User: What is the target here, and which part of it does the binder sit on? The target is MSPDQAMALAEAEVMNIGIACGDDLALVSEQTLEVAEGWVFFYNTREYIETGNSSSRLAGNGPILVDRAGCVHHLPTATSWEDALAQFRKSSI
The starting binder is RYRISEEDYRILFSTGRYVRILGVFEEESGSVPVVAARIVEGGRTYYAIVVIRDDDVSVEYYDEDVSEDEIRERLEEVYEEVQ

Expert: The target is a YrhB domain-containing protein from Bradyrhizobium, possibly one domain of it. The site centres on the target loop from G52 to N61, flanked by I17, C21, G22 and D23, by T45 and E47 on strands, and by T77 and A78. The binder is an 83-residue minibinder that meets this surface with its first helix and first two strands. Everything we discuss, shapes and verdicts alike, is a computer model's opinion of the interface; nothing has been measured at the bench.

User: Start with S29D, in a binder loop. How does it alter the way the binder recognises the target?

Expert: Recognition is predicted to worsen. The contacts don't say why: S29 has no steady contact with the target, and neither does D29. The substitution swaps a small neutral side chain for a charged one away from the interface. The working design keeps S29.

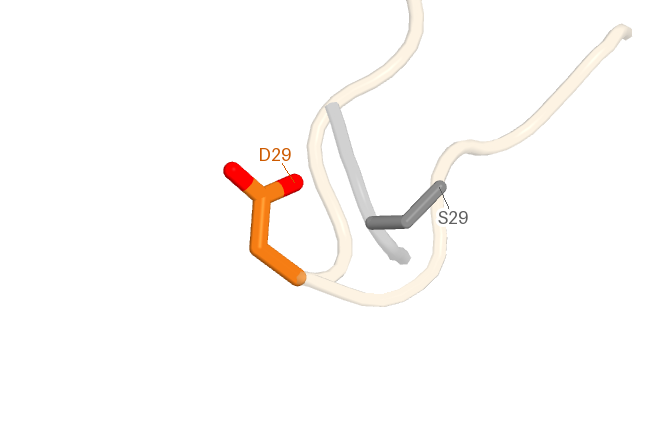
S29D, with the old side chain in gray and the new one in orange; no target residue is close enough to be drawn in blue. Throughout, dashed lines are the polar contacts of just the one model drawn; the text counts only contacts that most of the models share.

User: Next, a double mutant on the binder's first strand, Y18V with I21R. True or false: it binds the target less tightly than the working design does?

Expert: True, and by a large margin in the prediction. In the working design, Y18 lies against the target's I17, C21, D23 and L58 and hydrogen-bonds to D23. I21 rests on S55, R57 and A59, and its backbone pairs with that of R57. With both substitutions the model finds no placement it trusts, so there are no new contacts to read. A likely reason is that V18 has no hydroxyl for D23, while R21 brings positive charge towards the target's own R57. The pair can't tell us which matters more.

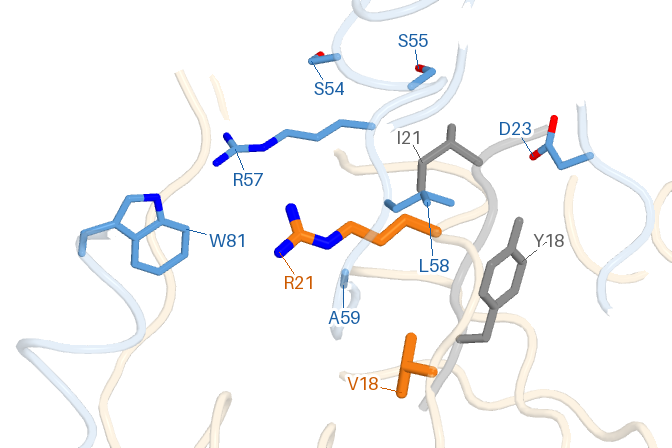
Y18V and I21R on the binder's first strand, near D23, R57, L58 and A59 of the target.

User: Then take position 21 alone, with I21D. Would that hurt the binder's grip on the target?

Expert: Yes, it is predicted to weaken binding greatly. Again no reliable placement emerges, and this time one substitution is enough. I21 offers a greasy side chain to S55, R57 and A59. An aspartate could in principle attract R57, but the prediction gives no sign of that paying off. Perhaps the cost of putting a charge where a hydrophobic side chain was packed is too high. I21 stays.

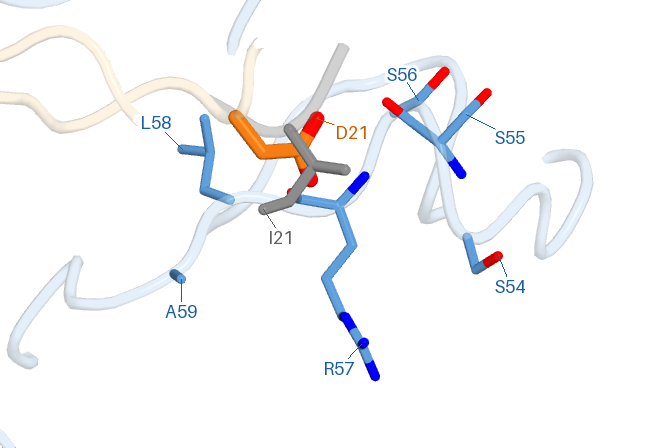
I21D on the binder's first strand, facing S55, R57 and A59 of the target.

User: I'm wondering about R38K, on the binder's second strand. It keeps the positive charge. Should I be worried?

Expert: Yes, binding is predicted to worsen, though not drastically. K38 still hydrogen-bonds to the backbone of the target's C21 and still forms a salt bridge with D23, so its own contacts don't explain the drop. The whole pose shifts, however. The binder's R20 gains contact with T45 but loses a hydrogen bond to the backbone of S55. Lysine carries the charge on a different group from arginine's, and the interface may be sensitive to that. R38 remains in the working design.

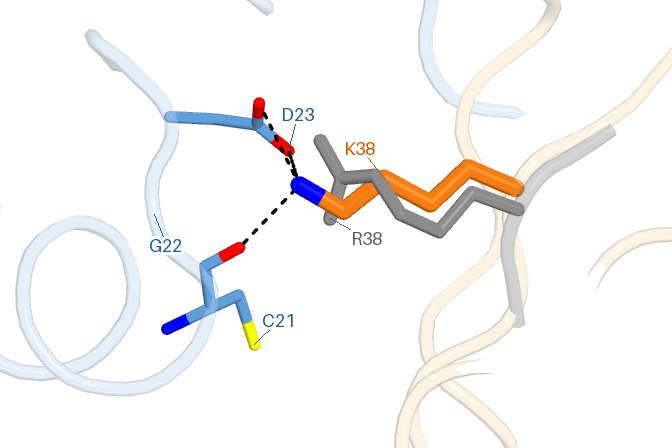
R38K on the binder's second strand, beside C21, G22 and D23 of the target.

User: Now F13D, on the binder's first helix, which trades an aromatic ring for an acid. Is this mutant a stronger binder?

Expert: Yes, stronger, according to the prediction. F13 only packs against the target's A59. D13 instead hydrogen-bonds to the backbone of G60 through its side chain and to T77 through its own backbone. Nearby, I4 makes a backbone hydrogen bond to S54 and packs on it, and Y9 gains a hydrogen bond to the backbone of L58. The price is I21's contact with A59. A plausible reading is that a small polar side chain suits this exposed loop backbone better than a bulky ring. The working design now carries D13.

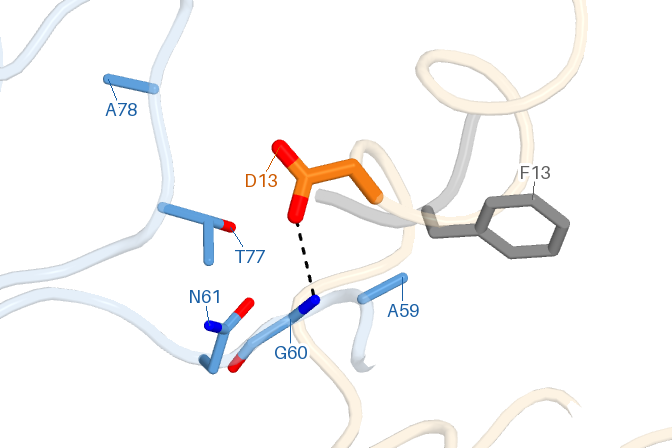
F13D on the binder's first helix, near A59, G60 and T77 of the target.

User: With D13 in place, what's the verdict on V19N together with I21L, both on the first strand?

Expert: Unfavourable, with binding predicted to be far weaker. N19 keeps what V19 had, a backbone pairing with A59 and packing on it. L21 still touches R57 but loses its contact with S55 and the backbone pairing with R57. Elsewhere, I4 no longer packs on S54, R20 leaves T45, and R38 drops a hydrogen bond to the backbone of G22. The change in side-chain shape at 21 may disturb the strand's fit, but a polar residue at 19 could contribute too, and the pair doesn't separate them.

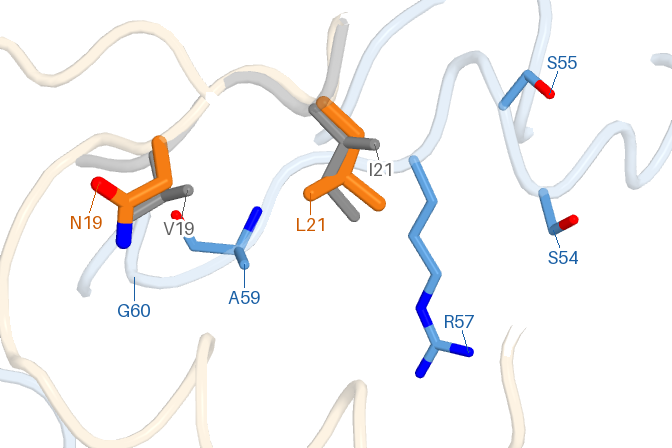
V19N and I21L on the binder's first strand, near S55, R57 and A59 of the target.

User: How does R20Y with L22E alter the way the binder recognises the target? Both are on that same strand.

Expert: Recognition is predicted to worsen severely, with no dependable placement for the mutant. R20 is a busy residue in the working design: it forms salt bridges with the target's D23 and E47, packs on D23, T45, S56 and L58, and hydrogen-bonds to the backbone of S56. L22 makes only slight contact with S55. Tyrosine has no positive charge to offer D23 and E47, which probably counts heavily, though E22 adds a negative charge and may share the blame.

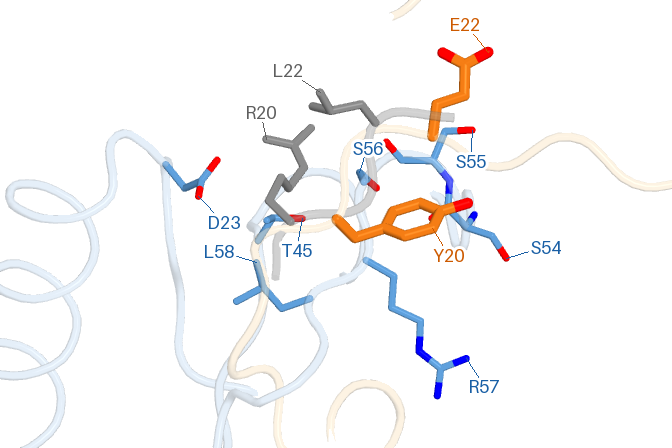
R20Y and L22E on the binder's first strand, near D23, T45, S56 and L58 of the target.

User: True or false: the mutant with I4F and R17V, both in binder loops, binds less tightly than the working design?

Expert: True, and the predicted loss is large. I4's backbone hydrogen bond to the target's S54 disappears, and F4 has only a glancing contact with that residue. Position 17 looks much the same before and after, lightly touching A59 and G60. R20 also loses T45, I21 loses S55, and R38 loses its bond to the backbone of G22. The larger ring may not fit where I4 sat, but R17V also removes a positive charge, so the cause stays open.

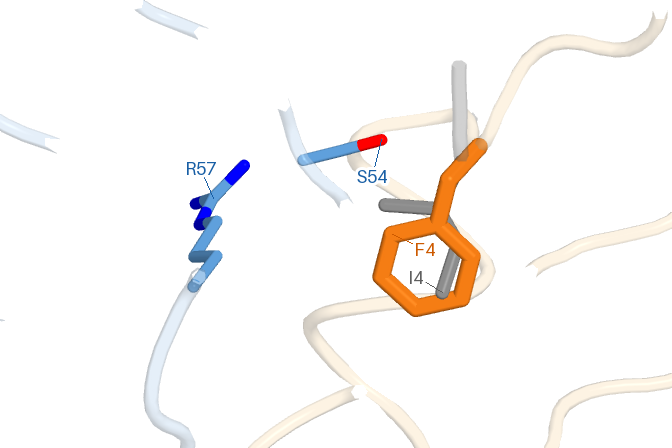
I4F, from the mutant that also carries R17V, near S54 and R57 of the target.

User: What about a gentler change there, I4L alone? Would it hurt the binder's grip?

Expert: Yes, it is predicted to weaken binding greatly, even though leucine is just as greasy and the same size. L4 has no steady contact with the target, so both the backbone hydrogen bond to S54 and the packing on it are gone. Y9 moves its hydrogen bond from the backbone of L58 to that of S54 and leaves A59, while R20 stops packing on D23. New contacts from Y2 to S55 and from R17 to the backbone of L75 don't make up for this. The likely issue is shape, since the two side chains branch differently.

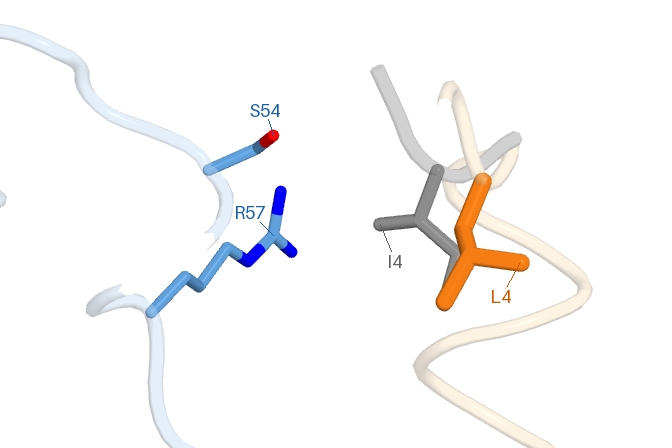
I4L in the binder's first loop, near S54 and R57 of the target.

User: I'm curious whether Y9Q, on the first helix, with R17H in the loop after it might wreck binding. Should I be concerned?

Expert: Yes, binding is predicted to become far worse. Q9 keeps the hydrogen bond to the backbone of the target's L58, still packs on R57 and even gains a hydrogen bond to R57. What it loses is the packing on A59. H17 touches A59 and G60 as lightly as R17 did. Less nonpolar surface at position 9 might matter, but the contact changes are small beside the size of the drop, and either substitution could be responsible.

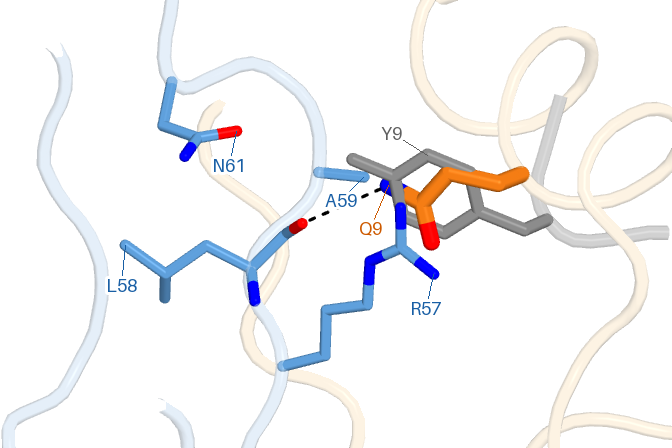
Y9Q, from the mutant that also carries R17H, near R57, L58 and A59 of the target.

User: D13 came in earlier. Is the D13E mutant, with the same charge on a longer side chain, a stronger binder?

Expert: No, it's predicted to be a much weaker one. E13 packs on the target's T77, but the hydrogen bonds to the backbone of G60 and to T77 are both lost. Charge is unchanged, so length is the probable culprit: the extra carbon seems to spoil a close fit. D13 stays in the working design.

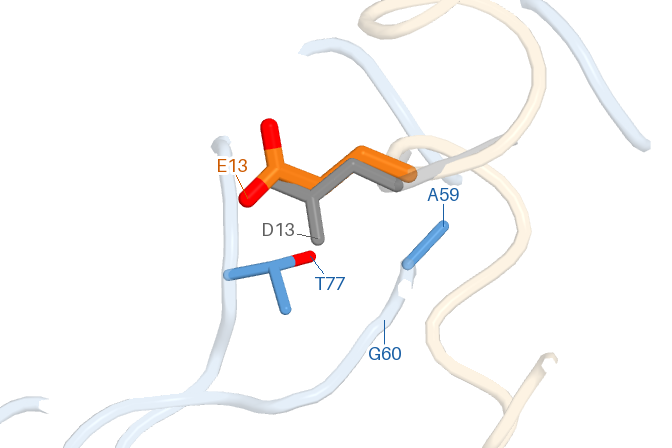
D13E on the binder's first helix, near A59, G60 and T77 of the target.

User: Back to the second strand. What's the verdict on R38H?

Expert: Unfavourable, with a large predicted loss of binding. R38 hydrogen-bonds to the backbone of C21 and G22 and forms a salt bridge with D23. H38 only brushes C21. R20 also loses its packing on T45 and S56, and I21 its contact with S55. Histidine is shorter than arginine and often uncharged, which fits the loss of the bond to D23.

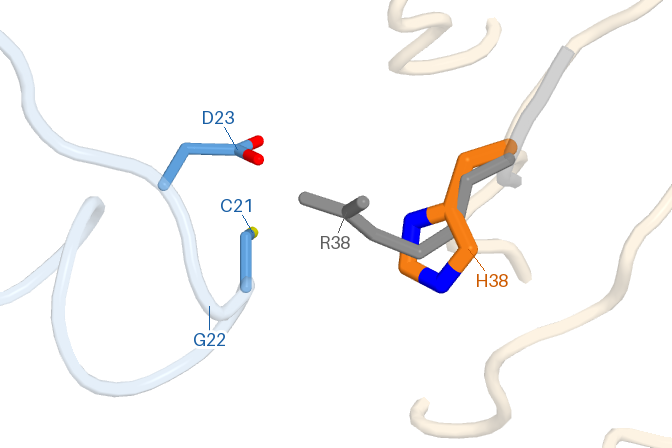
R38H on the binder's second strand, beside C21, G22 and D23 of the target.

User: How does V19S with L22N, on the first strand, alter recognition?

Expert: Recognition is predicted to worsen greatly, and the model can't place the mutant with any assurance. V19 normally packs on the target's A59 and pairs with it backbone to backbone, while L22 barely meets S55. Both substitutions replace greasy side chains with polar ones, which may cost packing at A59 or unsettle the binder itself. Which one does the damage isn't resolved.

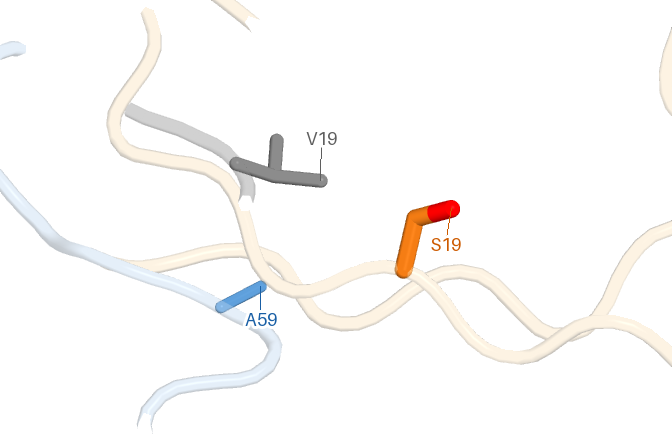
V19S, from the mutant that also carries L22N, near A59 of the target.

User: Now the binder's very start: R1S and R3N together. True or false: this mutant binds less tightly than the working design?

Expert: False; it is predicted to bind more tightly. Position 1 has no steady contact with the target before or after. R3 only grazes S54, whereas N3 hydrogen-bonds to it. A short polar side chain may suit that serine better than a long charged one, though R1S hasn't been tested apart from R3N. Both substitutions join D13 in the working design.

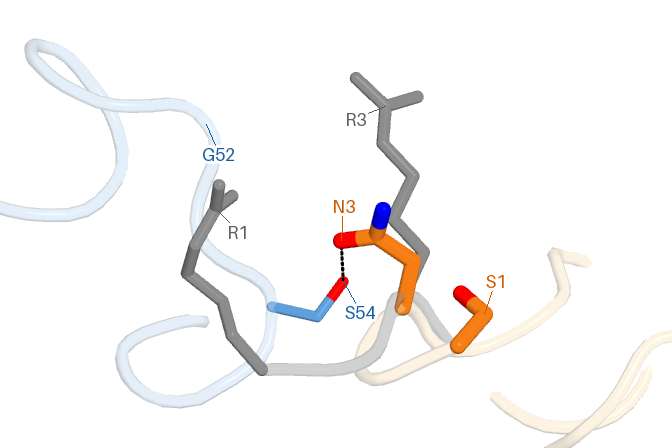
R1S and R3N at the start of the binder, near G52 and S54 of the target.

User: Since the neighbourhood has changed, does I4L deserve another look? Would it hurt the grip now?

Expert: Yes, it is again predicted to weaken binding greatly. L4 loses the backbone hydrogen bond to S54 and the packing on it, just as before. The pose shifts, and Y9 gives up L58 and A59 for a hydrogen bond to the backbone of S54. R20 gains a bond to the backbone of S56, without rescuing the mutant. The new N3 next door doesn't make leucine acceptable, so the shape explanation still looks reasonable.

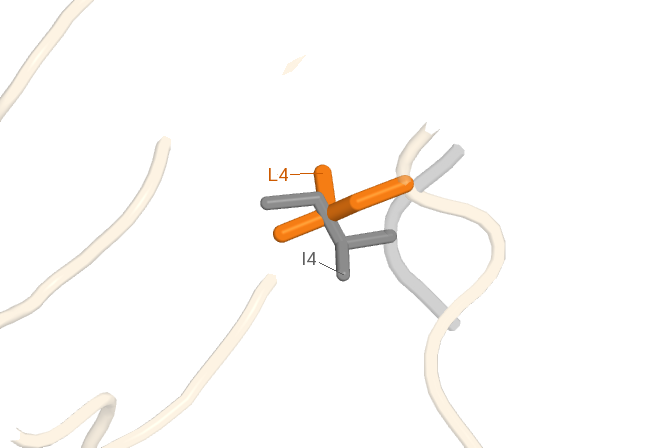
I4L in the binder that carries S1, N3 and D13; no target residue is close enough to be drawn.

User: Y9L removes the ring and the hydroxyl from the first helix. Is that mutant a stronger binder?

Expert: No, it's predicted to bind about as well. That is surprising from the contacts. Y9 packs on R57, L58 and A59 and hydrogen-bonds to the backbone of L58, while L9 makes only light contact with R57 and A59. I4 also loses S54, and D13 loses its bond to the backbone of G60. In the shifted pose, V24 gains a backbone hydrogen bond to S55 and R38 one to the backbone of C21, which may offset the losses. With no gain, the working design keeps Y9.

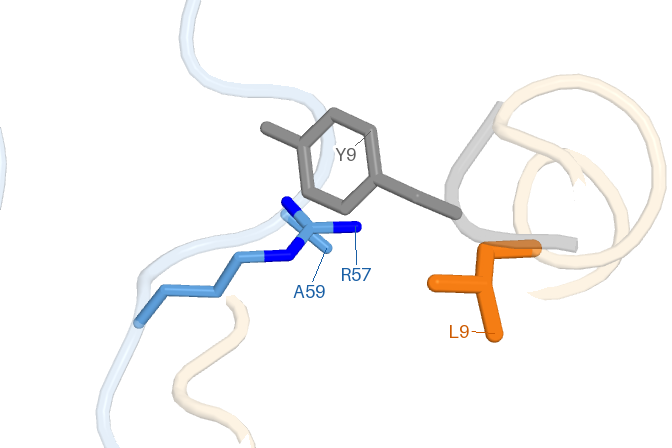
Y9L on the binder's first helix, near R57 and A59 of the target.

User: And E6Q with T15S, both on the first helix: should I worry about those?

Expert: Yes, binding is predicted to be far worse. E6 forms a salt bridge with the target's R57, and Q6 has no steady contact at all. Position 15 touches nothing before or after. The pose shifts too: I4 loses S54 and Y9 its bond to the backbone of L58, although R38 gains one to the backbone of C21. Losing the negative charge opposite R57 is the natural suspect, but T15S came along with it, so that isn't proven.

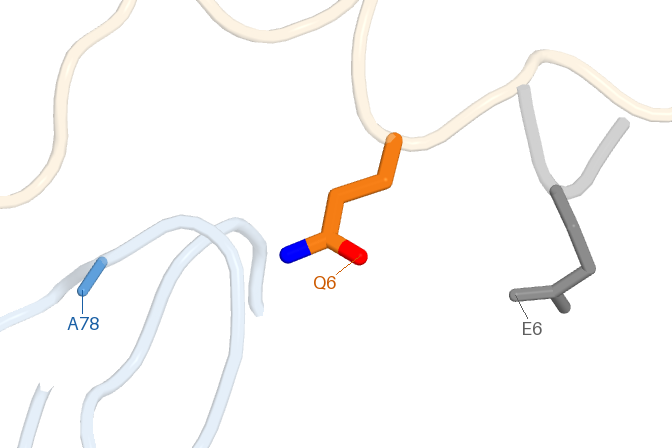
E6Q, from the mutant that also carries T15S, with A78 of the target.

User: So which design comes out on top?

Expert: The one carrying F13D, R1S and R3N, which is predicted to bind far better than the starting binder. Its sequence is SYNISEEDYRILDSTGRYVRILGVFEEESGSVPVVAARIVEGGRTYYAIVVIRDDDVSVEYYDEDVSEDEIRERLEEVYEEVQ

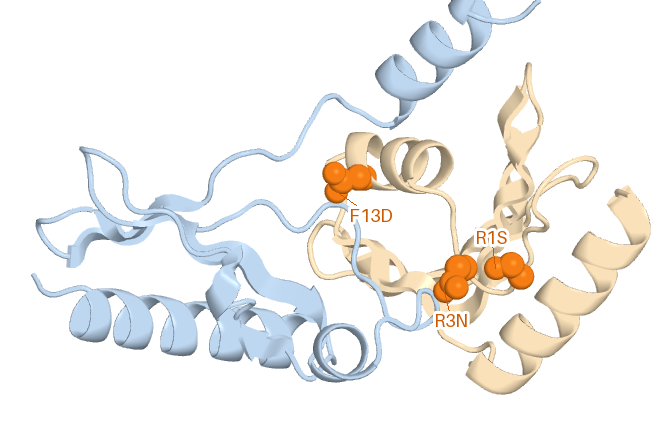
The whole final complex, with the target in pale blue, the binder in pale orange and the side chains that differ from the start as orange spheres.

User: What does this target want from a binder, then?

Expert: The predictions favor a first strand that lies along the 55–59 loop, with a greasy side chain at 21. Aspartate there fails on its own, and the arginine and leucine versions fail in company. Valine at 19 and tyrosine at 18 look worth keeping, though they were only changed alongside other residues.

The acidic patch around D23 calls for arginine. At 38, lysine is worse and histidine much worse, so positive charge alone isn't enough. Arginine at 20 appears to do a similar job, on less certain evidence. Opposite R57, a glutamate at 6 seems right, with the same caution.

Near G60 and T77, position 13 wants a short acid: aspartate beats phenylalanine, and glutamate is too long. Position 4 wants isoleucine beside S54, since leucine fails twice. Asparagine at 3 probably helps there too, but it arrived with R1S. Position 9 is more forgiving, as leucine does about as well as tyrosine; glutamine's failure came with R17H.

What to avoid is charge in the greasy part of the strand, and the assumption that a similar residue is a safe swap. Nor is a position without contacts automatically free to change, as S29D shows.